Designing a minibinder against a TetR family regulator

The target is the Transcriptional regulator TetR C-terminal Proteobacteria type domain-containing protein.

Target sequence: MSESLNDESLNAFNQRLFSLAQTLKIDAWVPENQVMDRVALSFRKLLNFLAQHPSETQQTLLVFPAVHKTRDELVAIVQGIFAEAQQNGVFREDISVALLAQFFTAMLLQMVQIPADPAGRHQQSLAAARLFCKGAWLGEDFASPED

Starting binder sequence: GLKDLAKYFRKLSKKDLREIERLLEKIAKRNKKSKDKKVMSKESQKELSKLFRRISRKSGVNMSDGVGDTMRNLDENADKMIPPVMKVLRKAIN

The predicted pose of the binder on its target:
């Protein structure tokens, strides 16, 4: 007999996940030097939550049906947060918020599949935030004009 | 508070200060016609934060935590905060 979770357990997991994601809003007036730390915190909170609920995470976010209902709802929440950040001038305007949300969620969901203890997840979150905010290339920044 | 905002404004060019003034005047008119005069409309909040960030990046003048706190208070209490913010701004222009 499969240890599949019932709808009530998955709904409770989803409610906790979405509630957590809603807390990760980026304030319009956040200081510039704190933005990357806020993104790192967002990765860390979500990553820790998902890692602590491996069966629910697997069943709602990582299984590959034609429609990923929980993933789509998570992406929609993240997209709303990033849309406000972009509209408030915190995030760049030359990458669509839809892509930013997909990139964030893709990085998160890939990271949750890497075995890690809490210290490892902290380091993953710092690295993900650095990549997300700054990119991988140390050279010239072609993606945005310098201020 | 308002002292932090005054310090910030004094570091800006008169061109930038006039740009902020024009936006605040537009927001004040919009707020007078609003059903909820206390909470600034989302459109106005976004325009204001976007303008301040653009000016800060262009000028190299950082917004302090105190400026941020003052601007959050303005977002949430526009009816009470627009007049004193405008007064501080116009003093810096003159």
């Amino acid at each position: 007999m499969s240890e599949s979770l019932n709808d009530e357990s998955l709904n409770a997991f989803n409610q906790r996940l979405f509630s957590l994601a809603q807390t990760l809003k980026i304030d319009a007036w956040v200081p510039e030097n704190q933005v990357m730390d806020r993104v790192a915190l967002s990765f860390r909170k979500l990553l820790n939550f998902l890692a602590q609920h491996p069966s629910e995470t697997q069943q709602t976010l990582l299984v590959f049906p034609a429609v990923h209902k929980t993933r789509d709802e998570l992406v929609a929440i993240v997209q709303g947060i990033f849309a406000e950040a972009q509209q408030n001038g915190v995030f760049r305007e030359d990458i669509s918020v839809a892509l930013l949300a997909q990139f964030f969620t893709a990085m998160l969901l890939q990271m949750v599949q890497i075995p890690a203890d809490p210290a490892g997840r902290h380091q993953q979150s710092l690295a993900a935030a650095r990549l997300f905010c700054k990119g991988a290339w140390l050279g010239e920044d072609f993606a945005s004009p310098e201020d | 508070g308002l002292k932090d905002l005054a310090k910030y404004f004094r570091k800006l060019s008169k061109k930038d200060l006039r740009e902020i003034e024009r936006l605040l005047e537009k927001i004040a008119k919009r707020n007078k016609k609003s059903k909820d005069k206390k909470v600034m409309s989302k459109e106005s909040q976004k325009e204001l934060s976007k303008l301040f960030r653009r000016i800060s990046r262009k000028s190299g003048v950082n917004m302090s935590d105190g400026v941020g706190d003052t601007m959050r208070n303005l977002d949430e209490n526009a009816d009470k905060m627009i007049p004193p913010v405008m007064k501080v701004l116009r003093k810096a222009i003159n």

All structures and binding outcomes here are computational predictions, and none has been measured.

The first step is R72Y, in binder helix 4. The arginine lies against target D27 and W29, forming a salt bridge with D27 and a hydrogen bond to the W29 backbone. Should this mutation be made, recognition of the target is predicted to deteriorate. Tyrosine only grazes those residues and, being neutral, cannot replace the salt bridge, which may contribute to the loss. The starting design remains the parent sequence, the best so far and the basis for the next mutation.

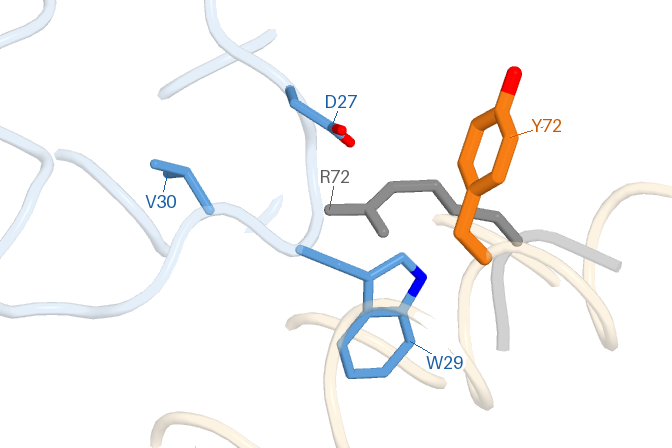
R72Y with target D27, W29 and V30, showing the old side chain in gray, the new one in orange and target residues in blue. Only one of the repeated predictions is pictured each time, with dashes for its possible hydrogen bonds; the text follows the consensus of the predictions, so the two can differ.

Next comes F52Y in binder helix 3, where phenylalanine rests against target W29. The variant's predicted affinity is similar to that of the parent sequence. Tyrosine keeps the contact, suggesting that the aromatic ring does the work and the added hydroxyl matters little. F52 stays.

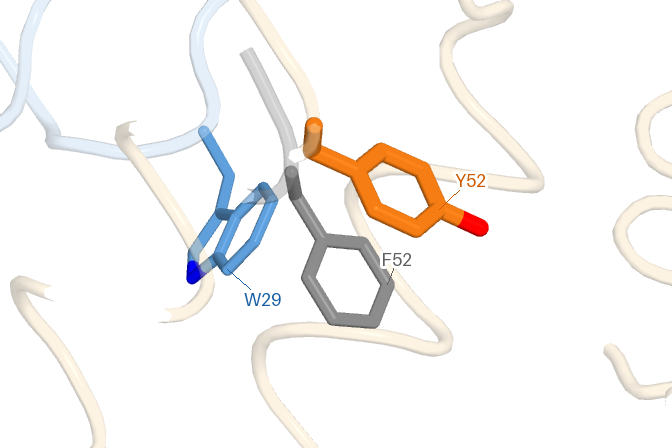
F52Y with target W29.

M71I changes a methionine in binder helix 4 that also lies against target W29. For this variant, computed affinity falls sharply. The complex cannot be modelled with confidence, so there are no new contacts to interpret. Possibly isoleucine, branched close to the backbone, cannot fit around the tryptophan as the longer, flexible methionine does. M71 is kept.

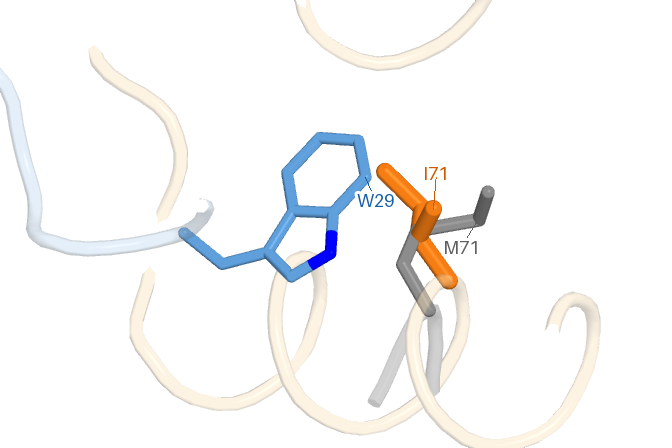
M71I with target W29.

S49V returns to binder helix 3, where serine touches target W29 and hydrogen-bonds to the backbone of target N88. With this mutation, recognition is expected to improve. Valine gives up the hydrogen bond but packs against both residues, and binder R53 gains a contact with target V30. Nonpolar bulk beside the tryptophan seems to be worth more than the serine hydroxyl. S49V enters the parent sequence.

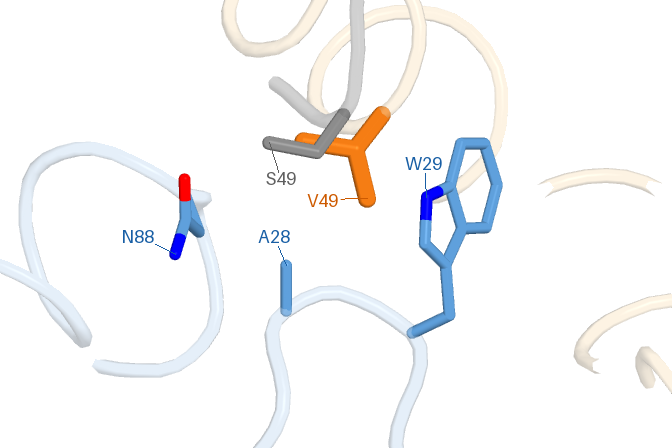
S49V with target A28, W29 and N88.

One turn earlier in that helix, K46H replaces a lysine that lies along target Q87 and hydrogen-bonds to it. Predicted affinity is higher than for the parent sequence. Histidine still rests on Q87 but now hydrogen-bonds to target E84, while binder R53 loses its contact with target V30. The compact ring may suit this polar stretch of target helix because it can pack and bond with less flexibility to give up. The parent sequence now carries S49V and K46H.

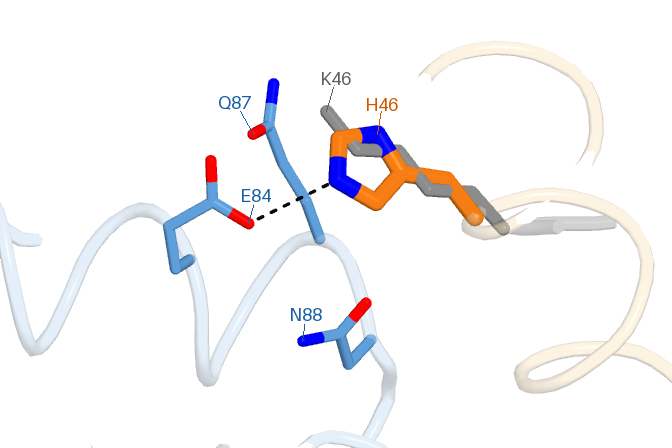
K46H with target E84, Q87 and N88.

K7E reverses a charge in binder helix 1, at a lysine with no persistent target contact. For this variant, modelled affinity stays about level. Glutamate finds no partner on the target either, so the charge is probably too remote to matter. The mutation is not retained.

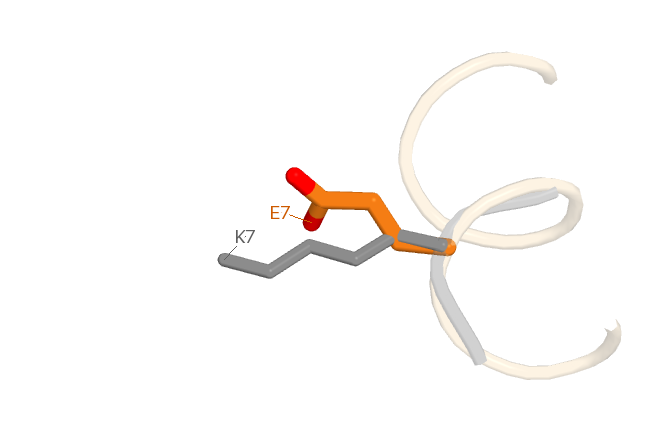
K7E, with no target residue near enough to be drawn.

D75M, in binder helix 4, replaces an aspartate that hydrogen-bonds to target W29. Should it be made, recognition is predicted to weaken. Methionine lies against W29 instead. Binder H46, V49 and R53 gain packing with target E84, A28 and V30 respectively, while binder L48 loses touch with W29. The added packing apparently cannot make up for what is lost. Tryptophan has a ring NH as well as nonpolar faces, and a hydrogen-bond acceptor seems to serve it better here. D75 stays.

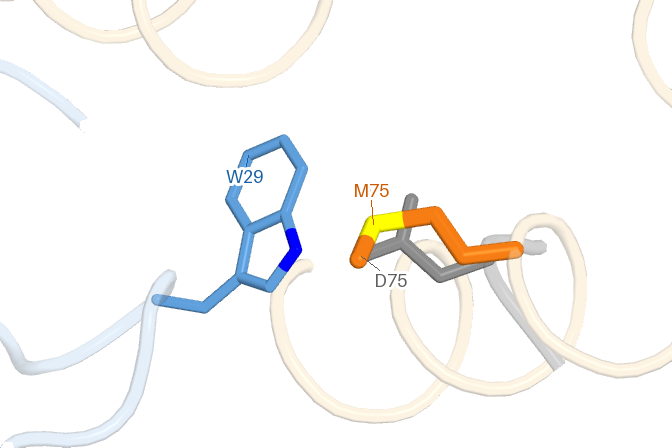
D75M with target W29.

R72Y is now tried in the parent sequence containing V49 and H46. Here the binder's arginine still contacts target D27 and W29 and forms the D27 salt bridge, but lacks the hydrogen bond to the W29 backbone. The variant's computed affinity is similar to the parent's. Tyrosine merely brushes W29, so losing the salt bridge need not be costly. The arginine may have less to lose without its backbone bond, though the contacts do not settle why the two backgrounds differ. R72 is kept.

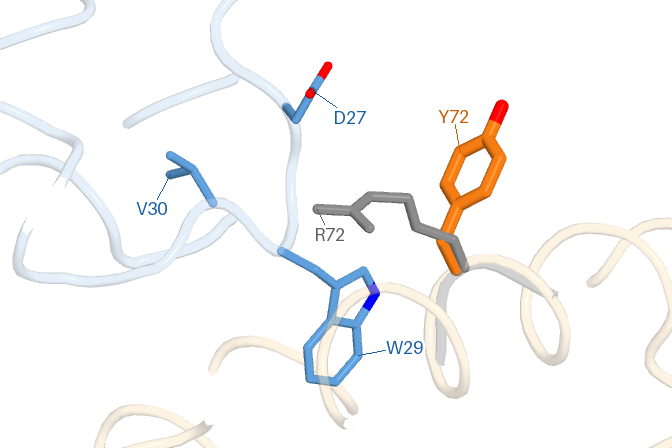
R72Y in the updated parent sequence, with target D27, W29 and V30.

E76K reverses the charge of a glutamate in binder helix 4 that has no lasting contact with the target. Predicted affinity for this variant holds roughly steady. Lysine also stays clear of the target, which likely explains why this position is more tolerant than its neighbor D75. The parent sequence is unchanged.

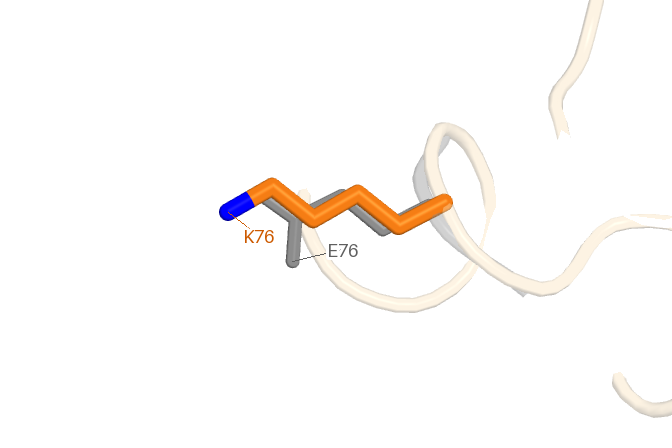
E76K, with no target residue close enough to show.

Y8F removes a hydroxyl from a tyrosine in binder helix 1 that does not steadily engage the target. With this mutation, recognition is expected to continue essentially unaltered. Phenylalanine makes no steady contact either, and presumably fills much the same role within the binder. Y8 remains.

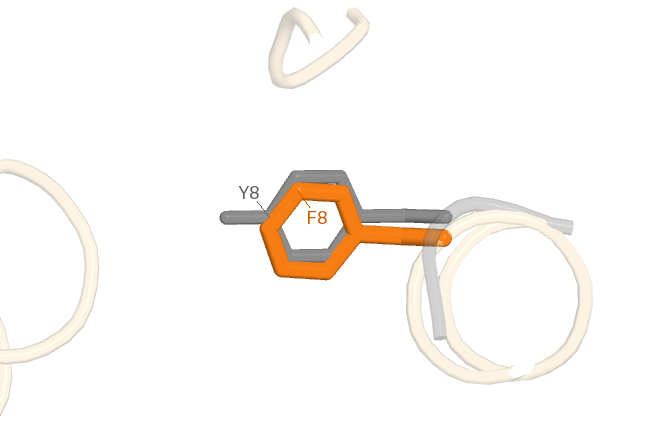
Y8F, with no target residue in drawing range.

N31H lies in binder helix 2, where the asparagine has no regular partner on the target. Modelled affinity is about the same as for the parent sequence. Histidine gains no partner, which suggests that its benefit at binder position 46 depends on having target residues within reach. The mutation is set aside.

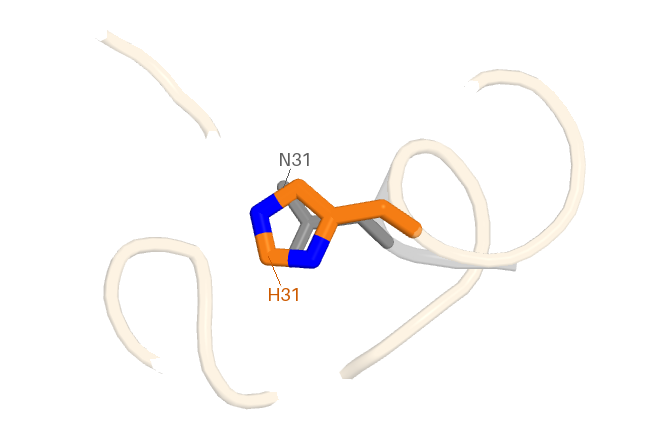
N31H, with no target residue nearby to draw.

R53Y changes an arginine in binder helix 3 that hydrogen-bonds to the backbones of target A28, V30 and N88, forms a salt bridge with E32 and rests against G89. For this variant, predicted affinity falls steeply. Tyrosine bonds to the backbones of target W29 and V30 and packs against N88 and V90, but leaves no salt bridge. Elsewhere, binder K50 loses target Q87, binder R72 trades its D27 salt bridge for a bond to the target A28 backbone, and binder N62 touches target N33. A lone hydroxyl probably cannot replace a charged group that donates hydrogen bonds in several directions. R53 stays.

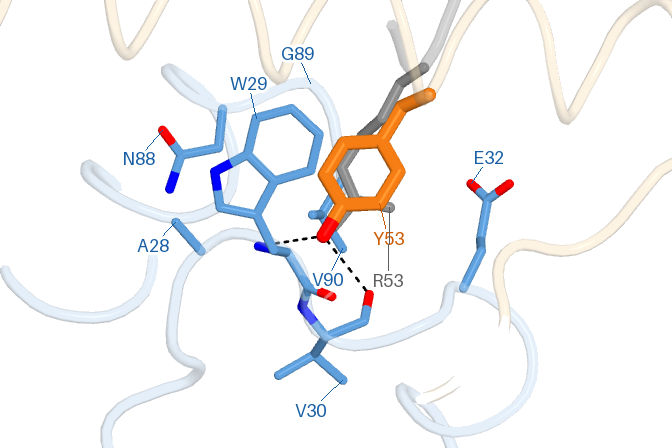
R53Y with target A28, W29, V30, E32, N88, G89 and V90.

R53M replaces the same binder arginine, with its backbone bonds and its salt bridge to target E32. Should this mutation be made, recognition is predicted to deteriorate greatly. No reliable bound arrangement emerges. Methionine is long and flexible but has no charge or donor group, so reach alone appears insufficient. The arginine is again kept.

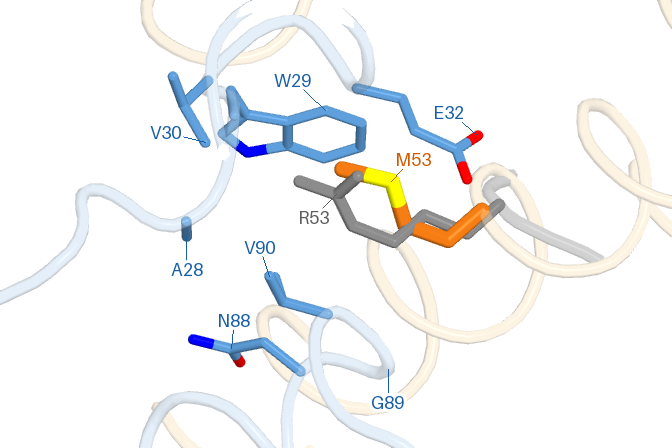
R53M with target A28, W29, V30, E32, N88, G89 and V90.

R57K sits one turn further along binder helix 3, where arginine forms a salt bridge with target E32 and a hydrogen bond to the target G89 backbone. The variant's computed affinity is lower than that of the parent sequence. Lysine keeps the charge but holds no steady contact, although binder R53 regains target V30. Bridging E32 and G89 probably requires the longer reach and broad guanidinium group of arginine. R57 is retained.

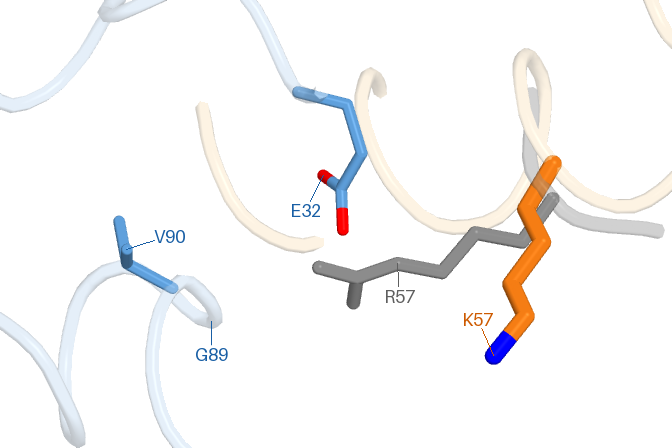
R57K with target E32, G89 and V90.

R53N puts a short amide in place of the binder arginine that links target A28, V30, E32, N88 and G89. For this variant, predicted affinity drops far below the parent's. Asparagine keeps only the bond to the N88 backbone. Binder H46 shifts its hydrogen bond from target E84 to N88, binder K50 loses target Q87, and binder N62 touches target N33. Taken with tyrosine and methionine, this suggests that the site needs length, positive charge and hydrogen-bond donors together. R53 remains.

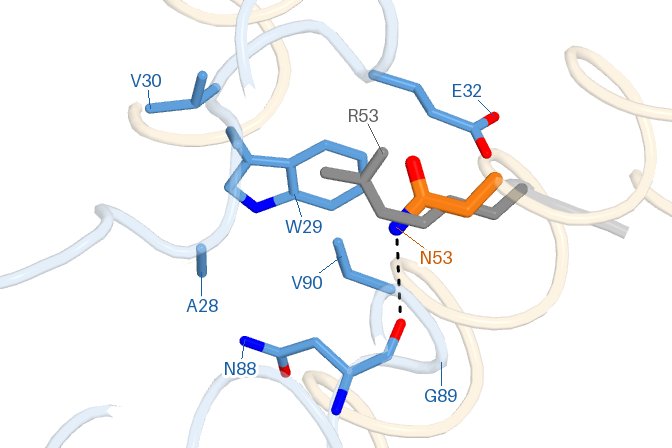
R53N with target A28, W29, V30, E32, N88, G89 and V90.

The best design overall carries S49V and K46H. Its interface is modelled with confidence, and it is predicted to bind far better than the starting design.

Final binder sequence: GLKDLAKYFRKLSKKDLREIERLLEKIAKRNKKSKDKKVMSKESQHELVKLFRRISRKSGVNMSDGVGDTMRNLDENADKMIPPVMKVLRKAIN

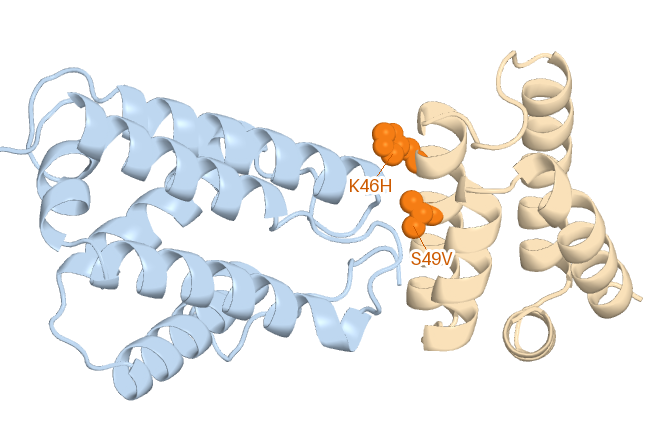
The final complex, with the target in pale blue, the binder in pale orange and the side chains that differ from the start as orange spheres.

The predictions favor a binder that surrounds target W29 with largely nonpolar side chains, here L48, V49, F52, M63 and M71, and offers it a hydrogen bond from D75. Valine is preferred to serine at binder position 49, and either phenylalanine or tyrosine serves at 52. Isoleucine at 71 and methionine at 75 are to be avoided, so hydrophobicity alone is not enough.

Target E32 and the nearby loop backbone at A28, V30, N88 and G89 call for arginines at binder positions 53 and 57. Every neutral replacement tried at 53 carries a large predicted cost, and even lysine falls short at 57. Beside target E84 and Q87, the predictions prefer histidine to lysine at binder position 46.

Binder R72 pairs with target D27 and is the safer choice, though its advantage over tyrosine depends on the background. Binder K50 pairs with target E93 and binder D65 bonds to target Q34, but their importance is untested. The mutations tried away from the interface, at binder positions 7, 8, 31 and 76, make little predicted difference.